# A minibinder against an Actinomycetes CinA family protein

The starting design was a 67-residue minibinder that laid its third strand alongside a strand of its target, a CinA family protein from Actinomycetes. All structures and binding effects described here were predicted by computation, and none was measured.

Target sequence: MTSAAQVVERLRARGLTIGTAESLTGGRVVAALVDVPGASAVVRGAVVAYATDIKRTVLGVDAALLDGHGPVHPDVARQMAAGARRVLAVDVGVATTGIAGPTSPDGQPVGTVHIGIATADGIRTLSLRLDGDREQIRAECVRRALDAVAEVL

Starting design: MIIVRVYDEDGKPKEYDLDDELPDGIDVAEYEDIVEQMIELIENYPDSEEKVWYNIKGNVIVRIIRR

The two are predicted to dock like this:
């Protein structure tokens, strides 16, 4: 059973909903969830906050944080996940932000990725350094985000 | 090397270095299960550099760092 299938089944069994706030993954996390039959019972939607200012205006990420540290930061992932819960009215918010490459706009290494998972109990972030090219980094981030959600369910 | 940093209610950190292993257990009482799970997960994934747990107010409670 895939992590996406585990997430959908566990959410359904608990009567919980999920939504995503995605940057580098471009909507592929929610797409992987939607691929699972029965996803409409638990998946409410996603915000693809690809531009930095959309993280602020739609998801409520703190402007001073974005100005001072940029969009690739664990606290940005935390706030994106919290924003997804609020904007999408879901029990579980999942966020992804990172540097897929091939170049890095801020000097952080290519493959720097942060995943946030917000639930009623609190928010967890996971910071990774992923290997590979742009597509491999984006794809692995999707897998790791779904694995991380499954772990909290 | 894995460092566990636990924050009290005033935001003051206490650090544990698991590689030096002097740990008689990390004093995290009400967070013990979460901290143990987070340590196990970071140990099992070499590309994981950091895991952080925040309470619902957004305050950092636990930070686990691979160095």

Backbone hydrogen bonds joined the strands, linking binder E49 and E50 to target S127, V52 to T125, and Y54 to I123. Among the side chains, binder E49 formed a salt bridge with target R129, K51 lay against L126, W53 covered I123 and R124, and Y54 rested on R78, I123 and T125.

In the loop before this strand, binder Y45, D47 and S48 gathered around target R144. Just past the strand, binder I56 touched target D121, while L41, in the binder's first helix, leaned on target E151.

Every swap was made in the binder, and residues numbered above 67 belong to the target. Each variant was built on and compared with the baseline, meaning the best design up to that point.

## L41N

L41N scored far below the starting design. Leucine had rested against target E151, and with the smaller, polar asparagine in the helix, the binder could not be placed reliably. Lost packing may have mattered in this sequence background, but there was no dependable structure to confirm it.

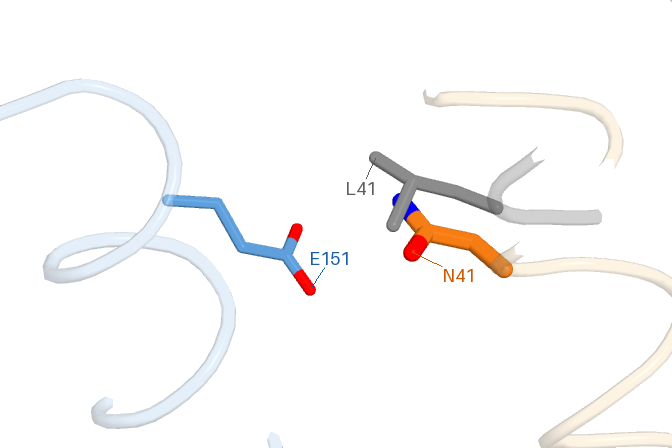
L41N near target E151, overlaid on the baseline pose, with the old side chain in gray, the new one in orange and the target in blue. Dashes in these pictures mark polar contacts in a single prediction; the discussion ignores those that don't recur across predictions.

## D47E/W53F

D47E/W53F was predicted to bind far worse. Binder D47 had formed a salt bridge with target R144 and a backbone hydrogen bond with R129, while W53 had covered target I123 and R124. The swaps lengthened the acid and shrank the aromatic ring. No trustworthy binding mode emerged, and their effects could not be separated.

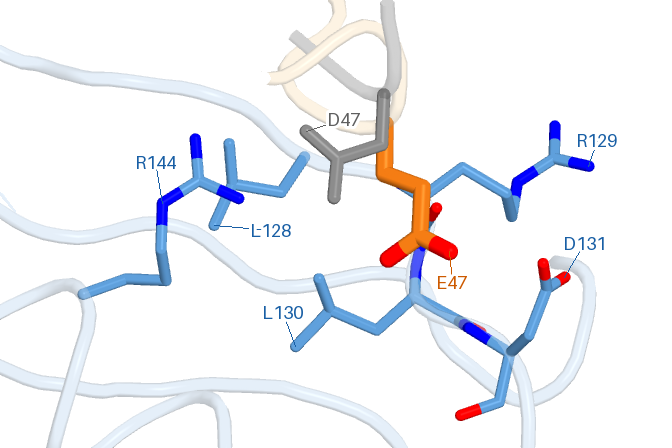
D47E on the baseline pose, with target L128, R129, L130, D131 and R144.

## D33N/P46S

D33N/P46S was predicted to impair binding severely. Neither D33 in the first helix nor P46 in the following loop had touched the target consistently, so contacts did not explain why the binder's placement became uncertain. Proline restricts the backbone, and one possibility is that it had held the neighboring loop residues in position around target R144.

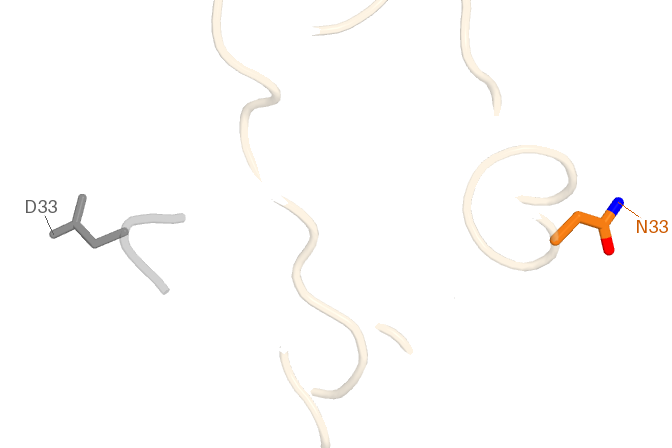
D33N on the baseline pose, with no target residue near enough to draw.

## L41F/E50D

The L41F/E50D variant scored far below the baseline. It put a bulky ring where leucine had met target E151 and shortened the strand residue whose backbone bonded to target S127. The modelled complex was unreliable. Crowding by phenylalanine or aspartate's poor fit to strand geometry could each have contributed.

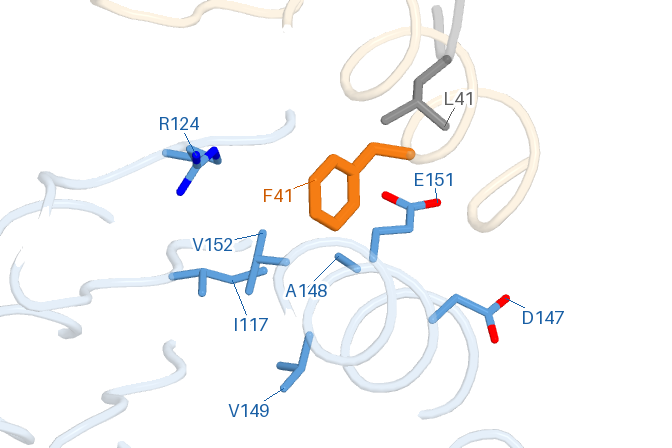
L41F on the baseline pose, among target residues including R124, D147, A148 and E151.

## Y54F

Y54F was predicted to bind far worse. The tyrosine, at the end of the pairing strand, had lain against target R78, I123 and T125. Removing just its hydroxyl left the binder without a well-defined position. That suggested a role for a polar ring tip, although the tyrosine's only identified hydrogen bonding was through its backbone.

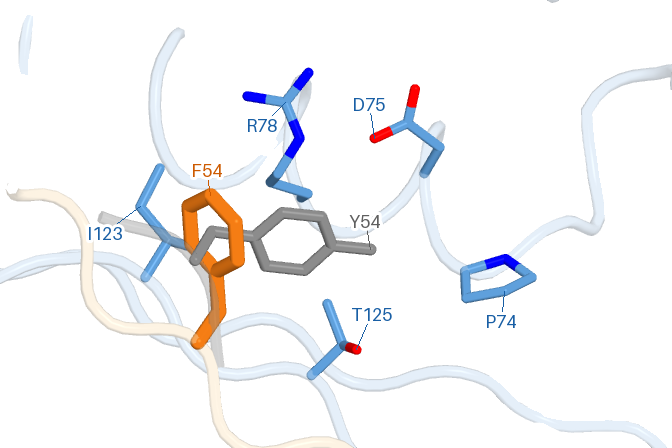
Y54F on the baseline pose, with target P74, D75, R78, I123 and T125.

## K14E/L41D

Together, K14E/L41D were predicted to impair binding greatly. K14, in the binder's second strand, had no regular partner on the target, whereas L41 had touched target E151. The variant could not be docked with confidence. An aspartate facing that glutamate would plausibly be repelled, though the charge reversal at position 14 may also have played a part.

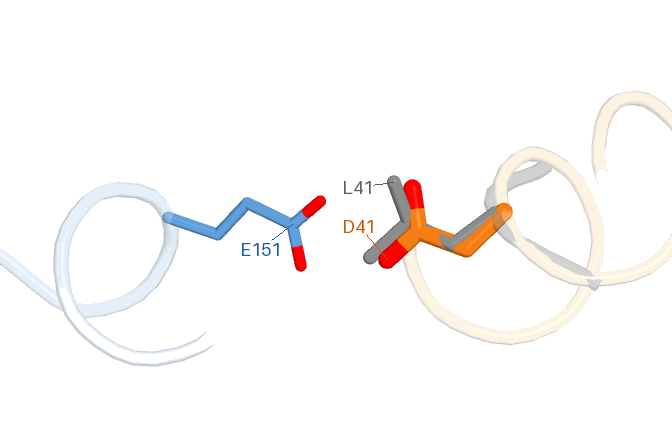
L41D on the baseline pose, beside target E151.

## E50K/K51R

E50K/K51R scored far below the baseline. These residues sat in the middle of the pairing strand, with E50 bonded through its backbone to target S127 and K51 lying on target L126. No reliable arrangement was found afterward. The added positive charge might have suited this arginine-bearing surface poorly, or the larger side chain at position 51 might have fitted badly.

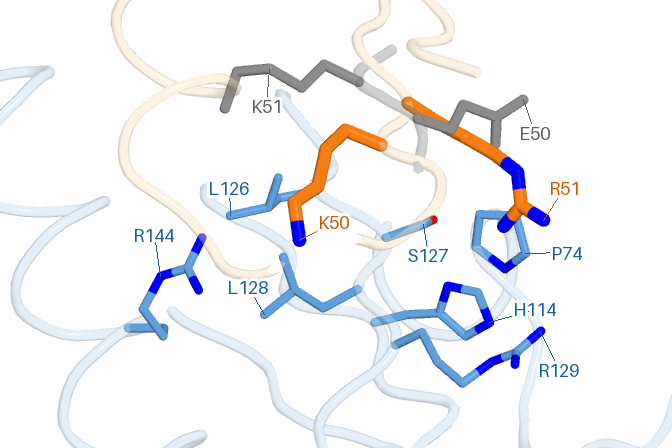
E50K/K51R on the baseline pose, with target residues including L126, S127, R129 and R144.

## D47S/S48F

D47S/S48F was predicted to bind worse, though the drop was less steep than for the preceding variants. The swaps removed both the acid that paired with target R144 and the serine that hydrogen-bonded to it. The binder's position became uncertain, consistent with the loop needing polar partners for that arginine.

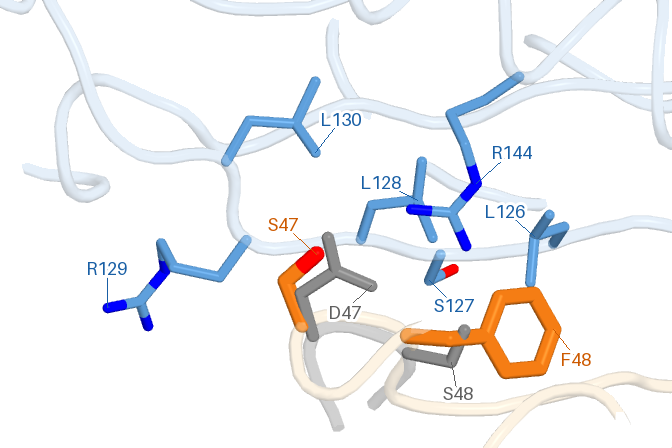
D47S/S48F on the baseline pose, with target L126 through L130 and R144.

## N55E

On its own, N55E was predicted to impair binding sharply. The asparagine, in the loop just after the strand, had only grazed target G122, yet the variant had no convincing placement. So faint a contact did not account for the result. Repulsion from target D121, in the same region, was only a possibility.

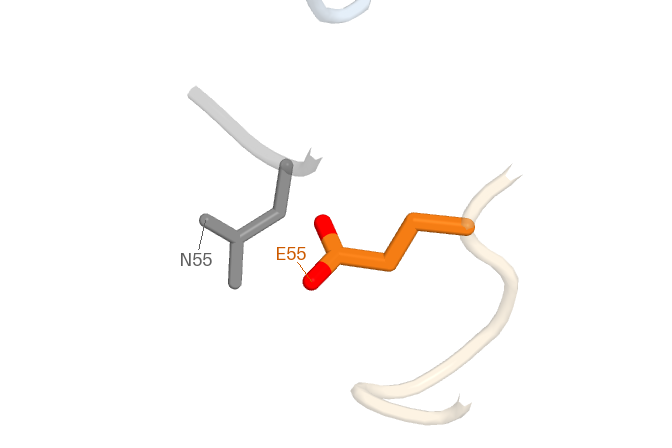
N55E on the baseline pose, with no target residue within drawing distance.

## L41N/V52L

L41N/V52L scored far below the baseline. Besides replacing the leucine next to target E151, it enlarged the strand residue whose backbone paired with target T125. The prediction did not settle on a dependable complex. Because L41N alone had already fared about as badly, this variant said little about leucine at position 52.

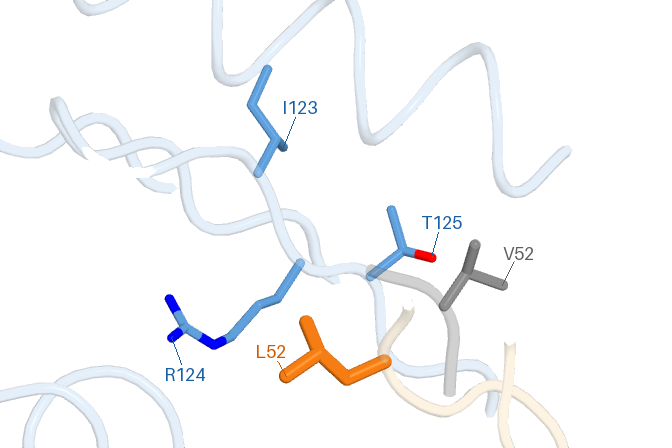
V52L on the baseline pose, with target I123, R124 and T125.

## L41D/E50F

With L41D/E50F, the design was predicted to bind far worse. An acid again replaced the leucine facing target E151, and a ring replaced the glutamate opposite target S127. No new contacts could be assigned with confidence. Both variants carrying L41D had done poorly, which fitted charge repulsion, but neither tested it alone.

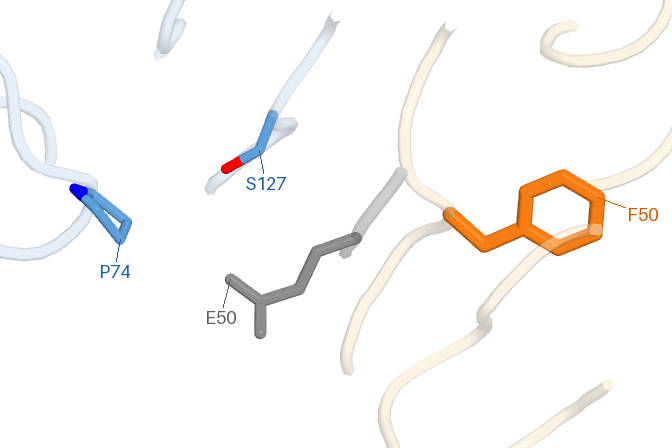
E50F on the baseline pose, with target P74 and S127.

## I56Q

I56Q scored about level with the baseline. Isoleucine had rested on target D121, whereas glutamine hydrogen-bonded to the backbone of target A120. This loop position apparently could trade packing for a polar contact at little cost. The swap was not kept, and the starting design remained the baseline.

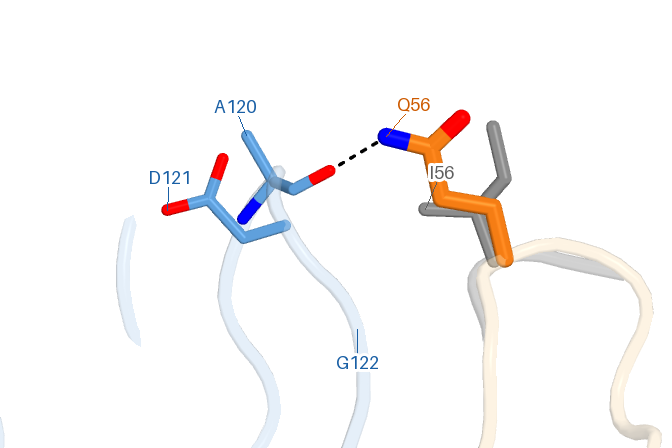
I56Q beside target A120, D121 and G122.

## E49R/K51S

E49R/K51S was predicted to bind far better and became the baseline. At binder position 49, arginine gave up the salt bridge to target R129 but still lay against that residue and kept the backbone bond to S127. At position 51, serine exchanged lysine's packing on target L126 for a hydrogen bond to the backbone of T125. Binder Y45 also gained a hydrogen bond to target D147.

A small serine may have let the strands seat more closely, and arginines can stack despite their like charges. Neither swap could be credited alone, but the salt bridge to R129 was evidently dispensable in this combination.

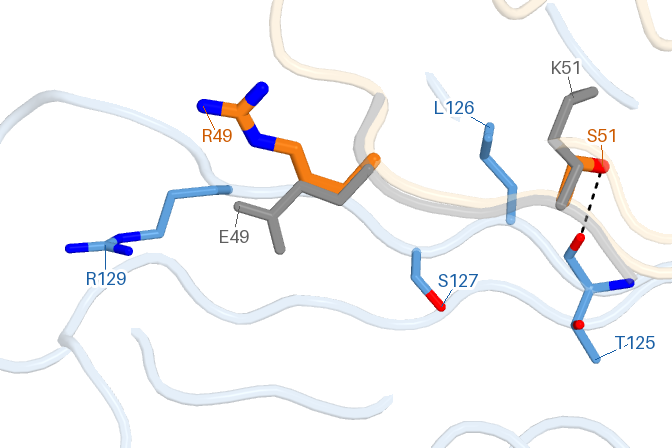
E49R/K51S with target T125, L126, S127 and R129.

## D47W/I56Y

D47W/I56Y scored far below the new baseline. Tryptophan kept the backbone bond to target R129 and spread over L128, L130 and R144, but the salt bridge to R144 vanished, as did the hydrogen bond from binder S48. Tyrosine at position 56 only brushed target A120, D121 and G122, where isoleucine had sat against D121.

Added nonpolar surface seemed a poor substitute for the polar contacts around R144, even though it removed an acid from beside target E140. The looser contact at position 56 may have shared the blame.

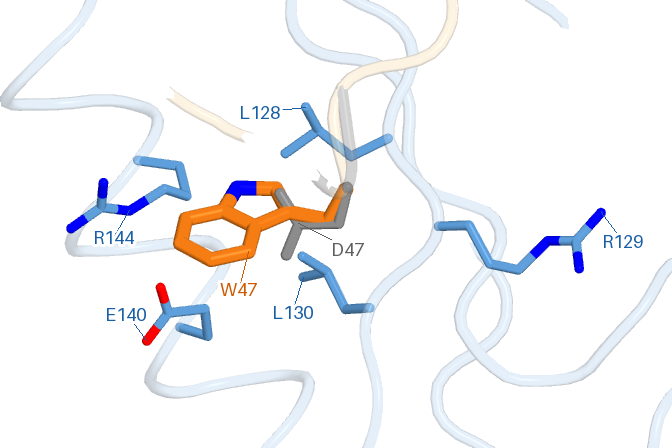
D47W with target L128, R129, L130, E140 and R144.

## V52A

V52A was predicted to improve binding and was carried forward with E49R/K51S. Alanine made the same backbone bond to target T125 as valine had. The changes lay elsewhere: binder S51 now rested on target L126 instead of bonding to the T125 backbone, and Y45 lost its hydrogen bond to target D147.

Valine normally favors strands more than alanine does, so the gain may have come from reduced bulk allowing a small shift in fit. The contacts alone did not settle this.

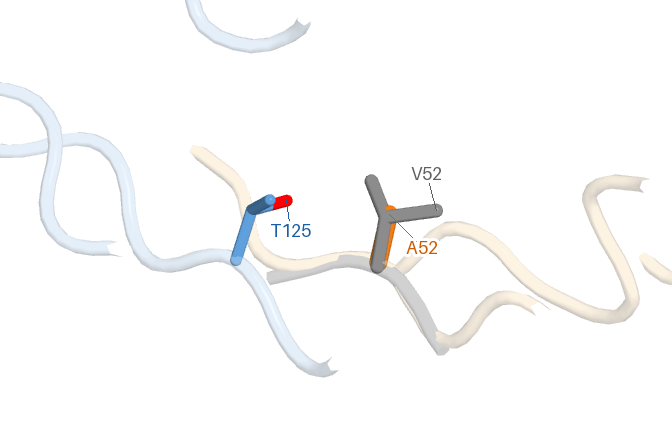
V52A opposite target T125.

## E50D

E50D was predicted to bind far worse. The binder adopted a different pose, in which the backbone at position 50 paired with target T125 instead of S127 and the aspartate formed a salt bridge with R124. Aspartate is a poorer strand former than glutamate and may have destabilized the original alignment. The new salt bridge evidently did not compensate.

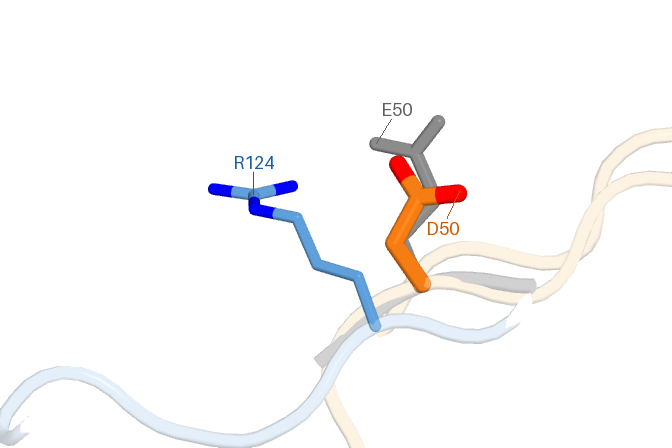
E50D beside target R124, with the baseline binder overlaid on the variant's pose.

## D47E/G58W

D47E/G58W was predicted to impair binding heavily. Binder D47 had paired with target R144 and touched L130, while G58, in a loop, had only skimmed target R78. The variant lacked a credible bound position. This was another poor result involving D47E, hinting that the acid's length mattered, but replacing a flexible glycine with tryptophan could have been disruptive by itself.

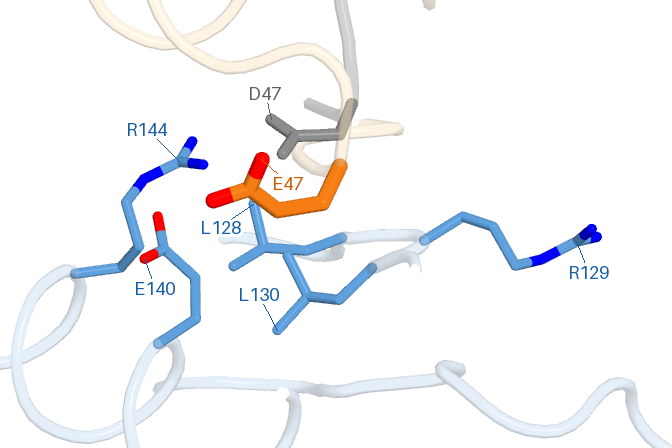
D47E on the baseline pose, with target L128, R129, L130, E140 and R144.

## L41N/W53F

L41N/W53F scored above the baseline and replaced it. Binder L41 had by now come to lie on target L126, and asparagine instead hydrogen-bonded to target E151, a natural pairing of an amide with a carboxylate. Phenylalanine covered the same target stretch as tryptophan, D121 through R124. Binder Y45 regained its bond to target D147, while Y54 lost its packing on I123 but kept the backbone bond.

Both swaps had appeared in variants that scored far below the starting design. The remodelled strand may have positioned the helix so that asparagine could reach E151, or the two swaps may have depended on each other.

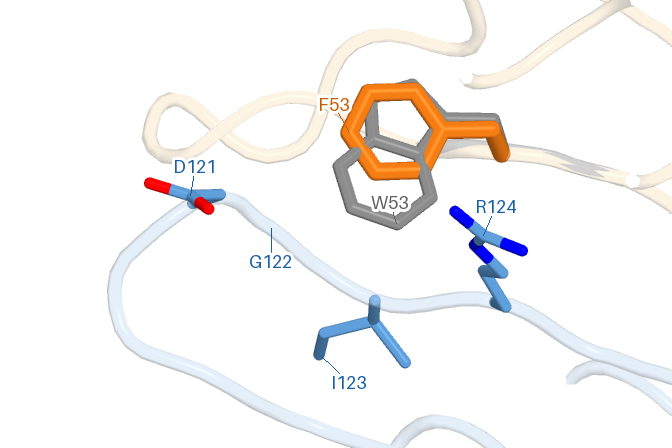
W53F with target D121, G122, I123 and R124.

## L41N/E49R/K51S/V52A/W53F

The best design overall carried L41N/E49R/K51S/V52A/W53F and was predicted to bind far better than the starting design. Its interface was modelled with confidence, retained the original strand pairing, and included a hydrogen bond from binder Q37 to target R124.

Final design: MIIVRVYDEDGKPKEYDLDDELPDGIDVAEYEDIVEQMIENIENYPDSRESAFYNIKGNVIVRIIRR

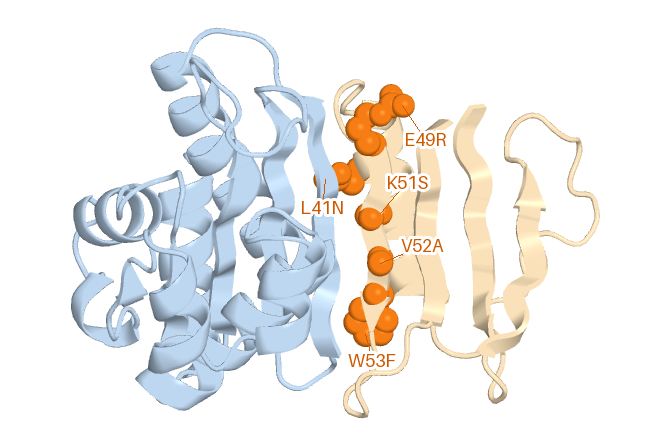
The final complex, with the target in pale blue, the binder in pale orange and side chains that differ from the start as orange spheres.

## What the target wants from a binder

The predictions favored a binder strand paired with target I123 through S127, using the backbones of positions 49, 50, 52 and 54. The best version had arginine at 49 together with serine at 51, glutamate at 50 and a small alanine at 52. An aromatic ring at 53 covered target D121 through R124, and tyrosine at 54 lay against target R78.

Beside the strand, they favored Y45, a short acid at 47 and S48 around target R144, with Y45 also reaching target D147. Binder position 56 accepted isoleucine or glutamine. Position 41 depended on context: leucine suited the starting design, and a neutral hydrogen-bond donor to target E151 was favored only with the remodelled strand and F53.

The clearest swaps to avoid, each tested alone, were E50D, Y54F and N55E. Evidence from paired swaps also argued, less firmly, against an acid at binder position 41, replacing P46 or D47, and bulky aromatics in the loops flanking the strand.